# Redesigning an antibody Fv against an HMA domain

The target is a heavy-metal-associated (HMA) domain-containing protein from Candidatus Lambdaproteobacteria.

Target sequence: MKNATLKVEKMKCGGCTSKVEGIAKEFGLAEAKASFETGLLELGFEGDPDLNQLAQKITQAGYPAQLG

The binder is an antibody Fv with a heavy chain (HC) and a light chain (LC).

Starting design: VH: QVQLVQSGGEVKKPGASVKVSCKASGYISDTDVISWVRQAPGQGLEWMGWIVWHLGNTNYEQKFQGRVTMTTDTSTGTAYMELRSLTSDDTAVYYCARKKHEFSPKNYIEGFDVWGQGTTVTVSS VL: DIQLTQSPDSLAVSLGERATINCKSSQSLLDSFYNKDALAWYQQKPGQPPKLLIYWASDRFSGVPDRFSGSGSGTDFTLTISSLQAEDVAVYYCQQLYAPPYTFGGGTKVDIK

A model of the two together, with the target as the first chain:
């Protein structure tokens, strides 16, 4: 399993992290964990998903995100 | 097997500052969370804030905003909490506590699983 | 801020009997992604730091005896000690970890009747 991390802004509570994690799951990632403490979304996956497109989707949901 | 060992008790006068240390023996992940929690004599637990170990992100409870500073020195494995402008209402036992960062859901403990022994701070004139 | 209200403030229970402690949150603590509530329970004995008993409302922490169980969801949570032992005399606290500030309940003192 491959891993990557996104920096995600504006997550304030479990509602925010749940929404961000849900976007990652809907995008097809095997595992996702968001933390409002760290401001990070940690991802587990196989293959080569387009993580820049995932970051764009998360940003469009109101949580500015970038690879990082 | 992480242990948190805190600095010794202190007696302070009103208006002074106190800086309590919390040394980790054992591994602390860069993204583990250290909270500071205090308990006044005969009272319940009061969460003061957190610091993310290596990343340094902080969040302070509103009543302490402007008076508290939480830091870490990862080279010595030590977290610090400084509380300024002390009053008698700040007399309490101060605890540091760790919440482990986990990526895997089945290992994910949403709770503070390691606590320091506590540091008594007495503020009196 | 999320308030946690514990009840009762104190209770006395005979050895071997059931002790029940309630914690009510001012808002839902449900993490919809994990389908679990961000609620922890701690035990604190005199002169000691708190010890984690339960996390995610119902998951028992390692080394905690199985007479301790957590239940409930959303806003209403319960800690149950199925057969009270002498060493269970303590103050018990709930804590929410859904959003900062990570508030605690006011505590429930459990004594032997």
């Amino acid at each position: 399993m491959k891993n990557a991390t996104l920096k995600v802004e504006k997550m304030k509570c479990g509602g925010c992290t749940s929404k961000v994690e849900g976007i990652a799951k809907e995008f097809g990632l095997a595992e996702a964990k968001a933390s409002f403490e760290t401001g990070l979304l940690e991802l587990g996956f196989e293959g080569d998903p387009d993580l820049n497109q995932l970051a764009q989707k998360i940003t469009q949901a109101g949580y500015p995100a970038q690879l990082g | 097997q992480v242990q948190l060992v805190q600095s010794g008790g202190e007696v302070k006068k009103p208006g002074a500052s106190v800086k309590v240390s919390c040394k980790a023996s054992g591994y602390i992940s860069d993204t583990d969370v250290i909270s500071w929690v205090r308990q006044a004599p005969g009272q319940g637990l009061e969460w003061m804030g957190w610091i993310v170990w290596h990343l340094g992100n902080t969040n302070y409870e509103q009543k302490f905003q402007g008076r508290v500073t939480m830091t870490t020195d990862t080279s010595t494995g030590t977290a610090y909490m400084e509380l300024r402008s002390l009053t008698s209402d700040d007399t309490a036992v101060y605890y540091c506590a760790r919440k482990k960062h986990e990526f895997s859901p089945k290992n994910y403990i949403e709770g503070f699983d390691v606590w320091g022994q506590g540091t008594t701070v007495t503020v009196s004139s | 801020d999320i308030q946690l209200t514990q009840s009762p403030d104190s209770l006395a229970v005979s050895l071997g009997e059931r002790a029940t402690i309630n914690c009510k949150s001012s808002q839902s603590l449900l993490d919809s992604f994990y389908n679990k509530d961000a609620l922890a329970w701690y035990q604190q004995k005199p002169g000691q730091p708190p010890k984690l008993l339960i996390y995610w409302a119902s998951d028992r922490f390692s080394g905690v005896p199985d007479r301790f169980s957590g239940s409930g969801s959303g806003t209403d949570f319960t800690l149950t000690i199925s057969s009270l032992q002498a060493e269970d005399v303590a103050v018990y606290y709930c804590q929410q970890l859904y959003a900062p500030p990570y508030t605690f309940g006011g505590g429930t003192k459990v004594d032997i009747k």

Numbering is sequential along each chain. Binder residues carry HC or LC, and all others belong to the target. The site spans Cys13 and the helix from Gly14 to Lys25, strand residues around Lys33 and Glu42, and the Phe36–Thr38 loop. LC faces the helix, HC covers the strands, and both reach the loop.

Every structure and outcome here is a prediction, with no binding experiment behind it. Each mutant is made from, and compared with, the baseline, meaning the best design so far.

1. LC Y102Q leaves predicted binding about the same. In CDR-L3, LC Tyr102 packs against Phe36 and hydrogen-bonds to Glu37, whereas glutamine only grazes them. HC Pro105 gains contact with Glu31. The tyrosine seems dispensable here, but without an improvement the baseline stays.

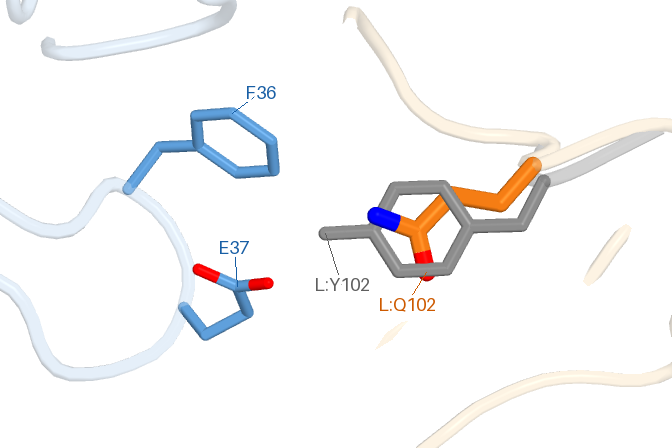
LC Y102Q beside Phe36 and Glu37, with the old side chain gray, the new one orange and target residues blue. Dashes in these pictures mark polar contacts in a single prediction; only those that persist from model to model count as bonds in the text.

2. HC W50V with LC D31N/F33W/Y102I underperforms badly in silico. In the baseline, HC Trp50 and LC Tyr102 meet Phe36 and Glu37, LC Asp31 hydrogen-bonds to Ser18, and LC Phe33 lies along the helix. The mutant cannot be placed reliably, so its contacts are unknown. Removing two aromatic rings beside Phe36 may be costly, but no single change can be blamed.

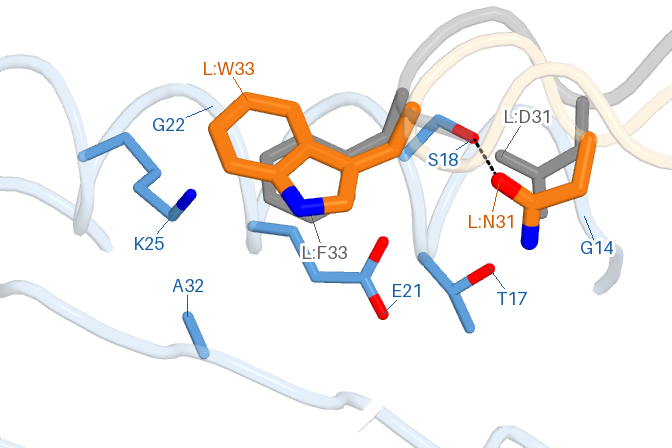
LC D31N/F33W with Gly14, Thr17, Ser18, Glu21, Gly22, Lys25 and Ala32.

3. HC V52Y/H101E with LC F33H/Y98T is far less likely to bind, by the model. The original residues touch Glu37, Glu42, the helix and the Cys13–Gly15 stretch, respectively. Again, no trustworthy complex emerges. HC H101E would swap a hydrogen-bond partner of Glu42 for a like charge, a plausible liability that this combination cannot isolate.

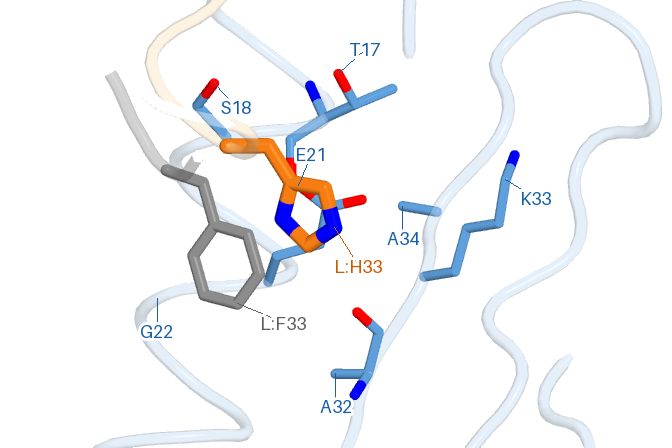
LC F33H laid onto the baseline's pose, with Thr17, Ser18, Glu21, Gly22, Ala32, Lys33 and Ala34.

4. HC Y108L makes no real difference to the modelled interaction. Leucine packs against Lys33 from CDR-H3 as tyrosine does, and the LC Phe33 backbone gains a hydrogen bond to Ser18. An aromatic ring appears unnecessary at HC 108, though the change is not kept.

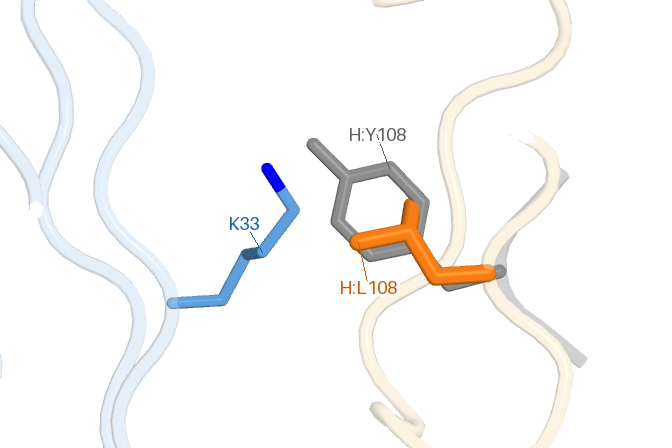
HC Y108L next to Lys33.

5. With LC L97A, the modelled interaction gets weaker. This CDR-L3 position hardly reaches Phe36 with either side chain, so target contacts do not explain the loss. Leucine may support the loop's shape from within, and it stays.

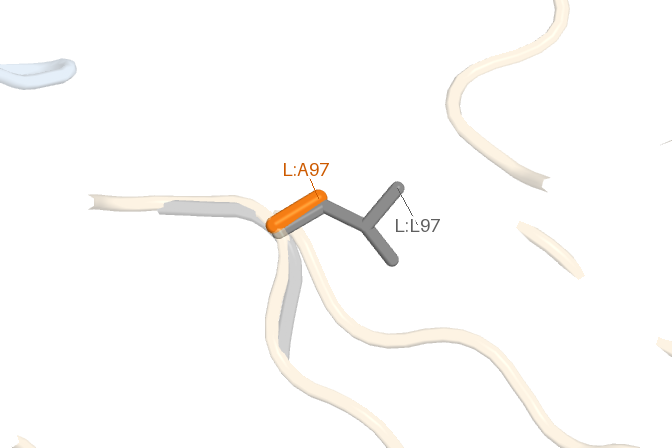
LC L97A, with no target residue close enough to be drawn.

6. LC S32H performs about as well as the baseline in silico. The backbone hydrogen bond from this CDR-L1 position to Ser18 disappears, as does the bond from LC Asp31 to Ser18. LC Tyr34 gains one to Glu21, perhaps in compensation. Serine is retained.

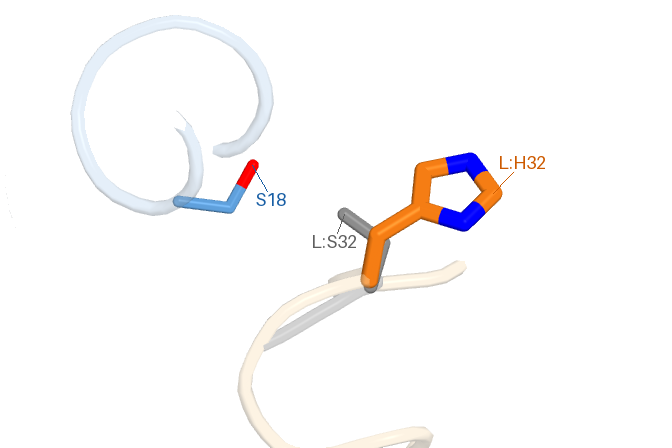
LC S32H near Ser18.

7. LC Y98W is more likely to bind, by the model, and becomes the baseline. Like tyrosine, tryptophan packs against Cys13 and Gly14 and makes a backbone-to-backbone hydrogen bond with Gly14. It trades the hydrogen bond to the Gly15 backbone for packing on that residue. Glycines leave the main chain exposed, and the broader ring probably covers this surface better from CDR-L3.

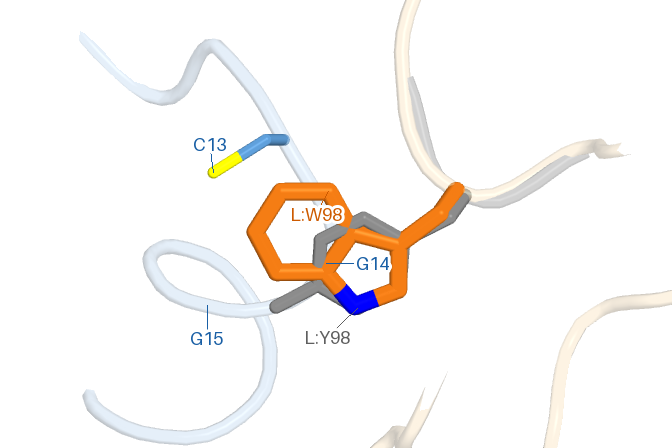
LC Y98W against Cys13, Gly14 and Gly15.

8. HC Y108S leaves predicted affinity essentially level and is set aside. Serine is too short to do more than brush Lys33. Together with the leucine result, this suggests that packing from HC 108 contributes little.

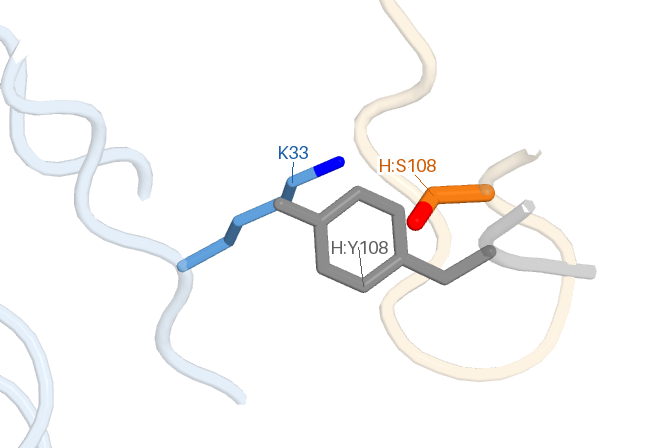
HC Y108S next to Lys33.

9. HC T31K outperforms the baseline in silico and is carried forward. Threonine in CDR-H1 touches only Thr38. Lysine keeps that contact, extends across Leu40 and Glu42, and forms a salt bridge with Glu42. Its hydrocarbon stem offers packing while its tip offers positive charge, and both likely suit this patch.

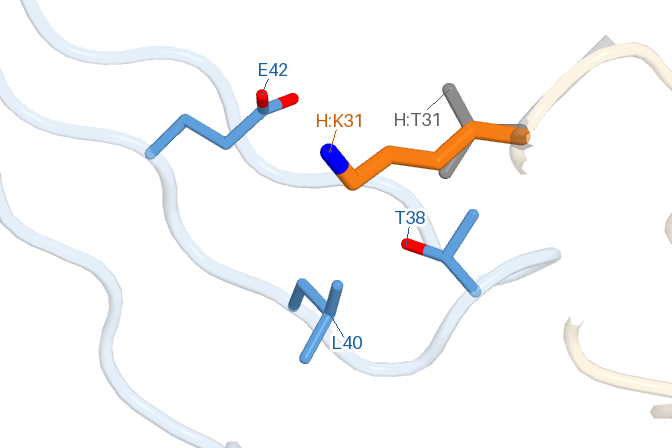
HC T31K with Thr38, Leu40 and Glu42.

10. After LC F33L, the model rates binding much as before. Phenylalanine in CDR-L1 spans Ser18, Glu21, Gly22 and Lys25, while leucine holds only Ser18 and Glu21. LC Trp98 also loses its packing on Cys13. The extra reach along the helix appears to matter little, and the baseline is unchanged.

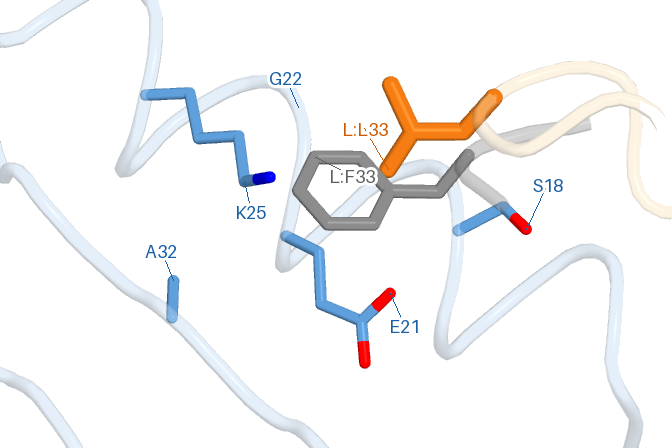
LC F33L with Ser18, Glu21, Gly22, Lys25 and Ala32.

11. HC E102V is neutral in silico and is not adopted here. In CDR-H3, HC Glu102 hydrogen-bonds to Lys33 through its backbone, whereas valine makes only marginal contact. The glutamate has no salt bridge to the target, which may be why its charge is expendable.

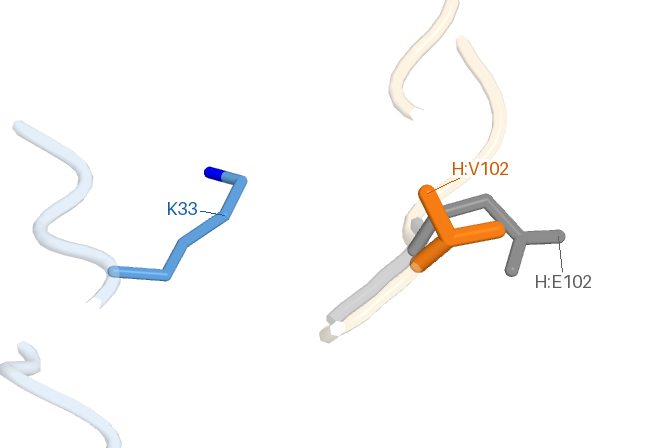
HC E102V near Lys33.

12. With HC H54K/E102V and LC D31Y/A38V, the modelled interaction gets stronger, and all four changes enter the baseline. LC Asp31 hydrogen-bonds to Ser18 but sits near the like-charged Glu21. Tyrosine removes that repulsion, packs against Gly14, Thr17, Ser18 and Glu21, and hydrogen-bonds to Thr17, Glu21 and the Ser18 backbone. Nearby, LC Ser32 and the LC Phe33 backbone gain bonds to Ser18, while HC Val52 picks up Thr38.

HC Val102 keeps the backbone bond to Lys33 this time. Neither HC 54 nor LC 38 has steady target contact before or after. The contacts make LC D31Y the likeliest contributor, but it is never tested alone.

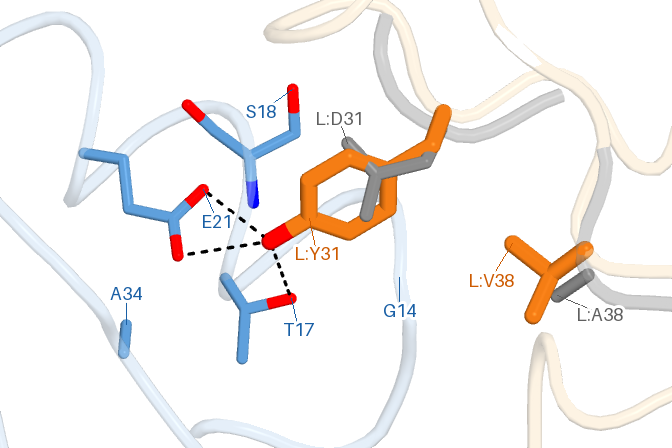
LC D31Y/A38V with Gly14, Thr17, Ser18, Glu21 and Ala34.

13. HC K99Y/F103L/P105A with LC Y31F falls far below the baseline in silico. The changes remove the charge that pairs HC Lys99 with Glu37, the HC Phe103 ring that spans the strands, the proline against Glu31, and the hydroxyl of LC Tyr31. The model cannot settle on a complex, and these possible losses cannot be separated.

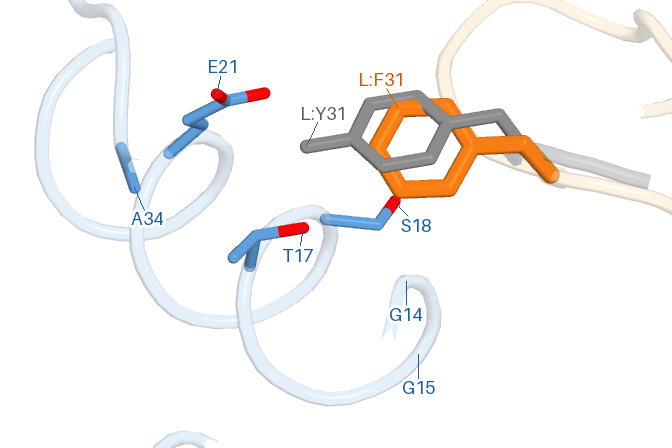
LC Y31F with Gly14, Gly15, Thr17, Ser18, Glu21 and Ala34.

14. HC Y108R neither raises nor lowers predicted binding appreciably, so tyrosine remains. Arginine still packs against Lys33 and reaches Glu21 for a salt bridge, while HC Phe103 gains contact with Ala32. However, the new positive charge also lies near Lys33, so attraction and repulsion may offset each other.

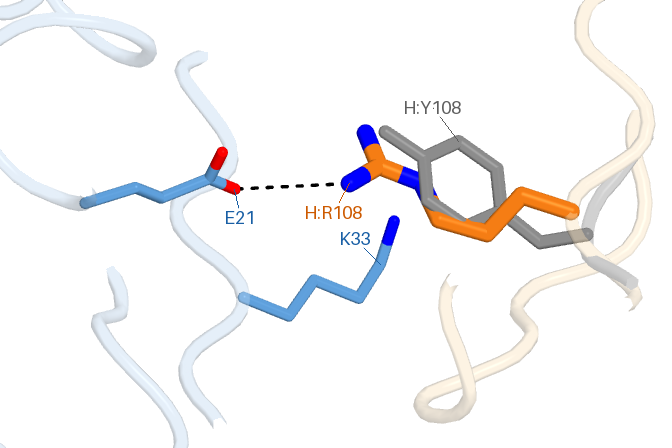
HC Y108R with Glu21 and Lys33.

15. HC K99E makes the modelled interaction much weaker and is discarded. Lysine at the base of CDR-H3 forms a salt bridge with Glu37, and glutamate puts a like charge there instead. This single change points to charge pairing at Glu37 as important, although it mixes lost attraction with added repulsion. It also fits the result of mutant 13, which lacks the same lysine.

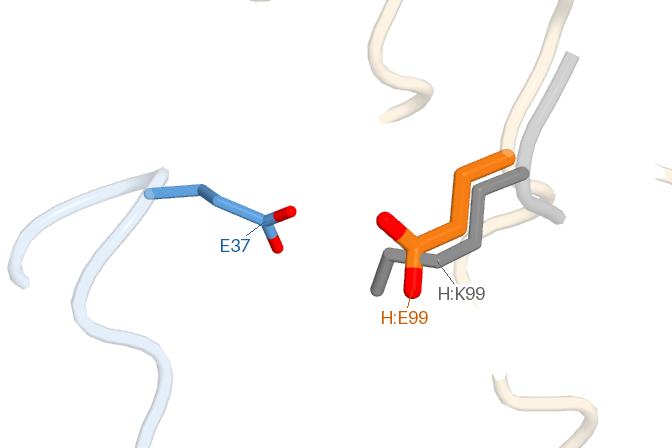
HC K99E facing Glu37.

16. HC Y108D is about as likely to bind as the baseline, by the model, and is not kept. Aspartate replaces packing on Lys33 with a salt bridge, while HC Val52 loses contact with Thr38. Hydrophobic, small polar, positive and negative replacements at HC 108 all perform alike. A new salt bridge is therefore no guarantee of a predicted gain, perhaps because water competes for exposed charges.

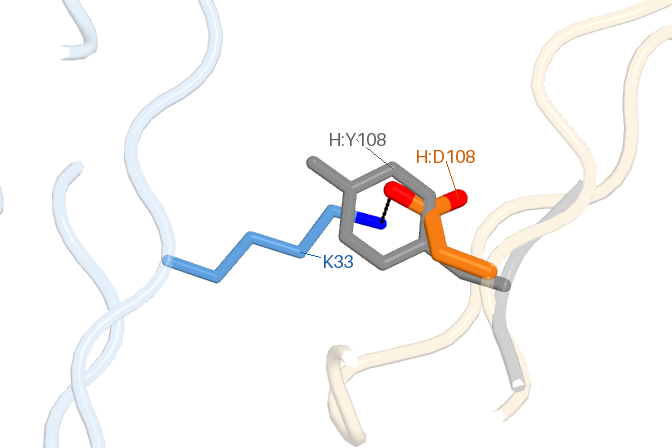
HC Y108D next to Lys33.

17. For HC P105Y, the modelled interaction holds steady. Proline in CDR-H3 packs against Glu31, which tyrosine scarcely touches despite its size. That contact appears minor, and the baseline stays.

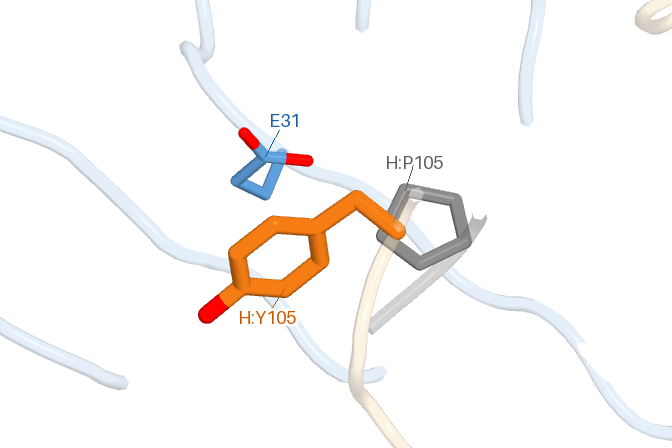
HC P105Y near Glu31.

18. HC L55I/N57R with LC S32N/P100H underperforms in silico and is dropped. In CDR-H2, isoleucine keeps leucine's contact with Thr38. Arginine shifts asparagine's hydrogen bonds from the backbone of Glu37 and Thr38 to that of Phe36 and Glu37, and packs on Glu37 and Thr38. LC Asn32 loses serine's bond to Ser18. LC His100 touches Phe36 as proline does, but HC Trp50 loses its contact there. A disturbed fit around Phe36 is one possible cause, though no change is isolated.

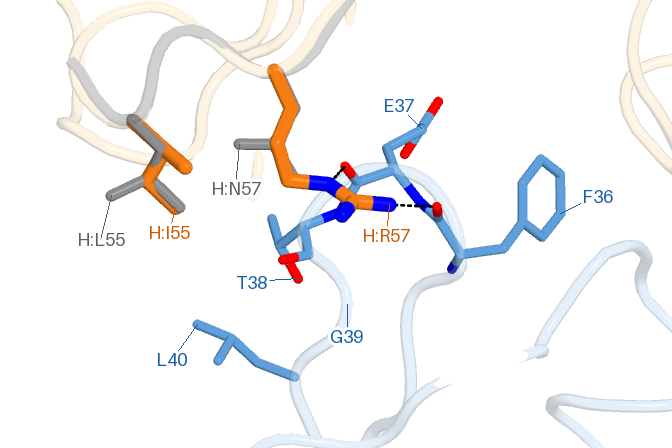
HC L55I/N57R with Phe36, Glu37, Thr38, Gly39 and Leu40.

The best design overall is mutant 12, which carries HC T31K/H54K/E102V and LC D31Y/A38V/Y98W. It far outperforms the starting design in silico, and its interface is predicted with confidence.

Final design: VH: QVQLVQSGGEVKKPGASVKVSCKASGYISDKDVISWVRQAPGQGLEWMGWIVWKLGNTNYEQKFQGRVTMTTDTSTGTAYMELRSLTSDDTAVYYCARKKHVFSPKNYIEGFDVWGQGTTVTVSS VL: DIQLTQSPDSLAVSLGERATINCKSSQSLLYSFYNKDVLAWYQQKPGQPPKLLIYWASDRFSGVPDRFSGSGSGTDFTLTISSLQAEDVAVYYCQQLWAPPYTFGGGTKVDIK

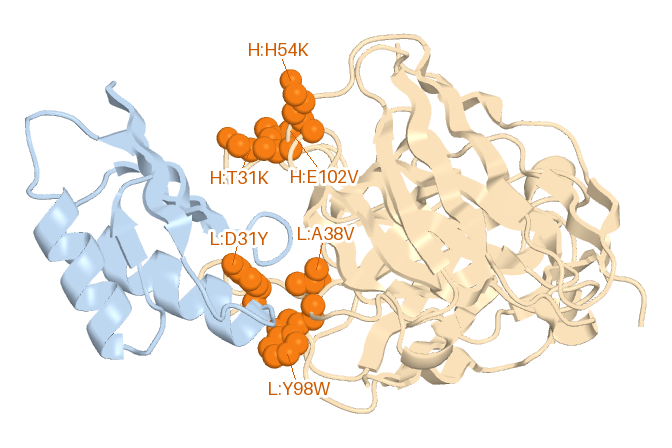
The final complex, with the target pale blue, the binder pale orange and side chains that differ from the start as orange spheres.

The predictions favor a binder that meets Glu37 and Glu42 with positive charge, through lysines at HC 99 and HC 31, and covers Cys13–Gly15 with a broad tryptophan ring at LC 98. Single changes support each of these choices. Less directly, they favor tyrosine at LC 31, where a ring and hydroxyl can pack and hydrogen-bond along the helix. The final model also rests on HC Phe103 across the strands and on HC Trp50, HC Asn57 and LC Pro100 around the Phe36–Thr38 loop, although none is tested alone.

HC 108 accepts varied chemistry, and HC 102, HC 105, LC 32, LC 33 and LC 102 each tolerate the one replacement tried singly. The predictions argue against negative charge facing Glu37 and against trimming LC Leu97 to alanine, despite its slight target contact. They also call for caution in replacing several contacting residues at once.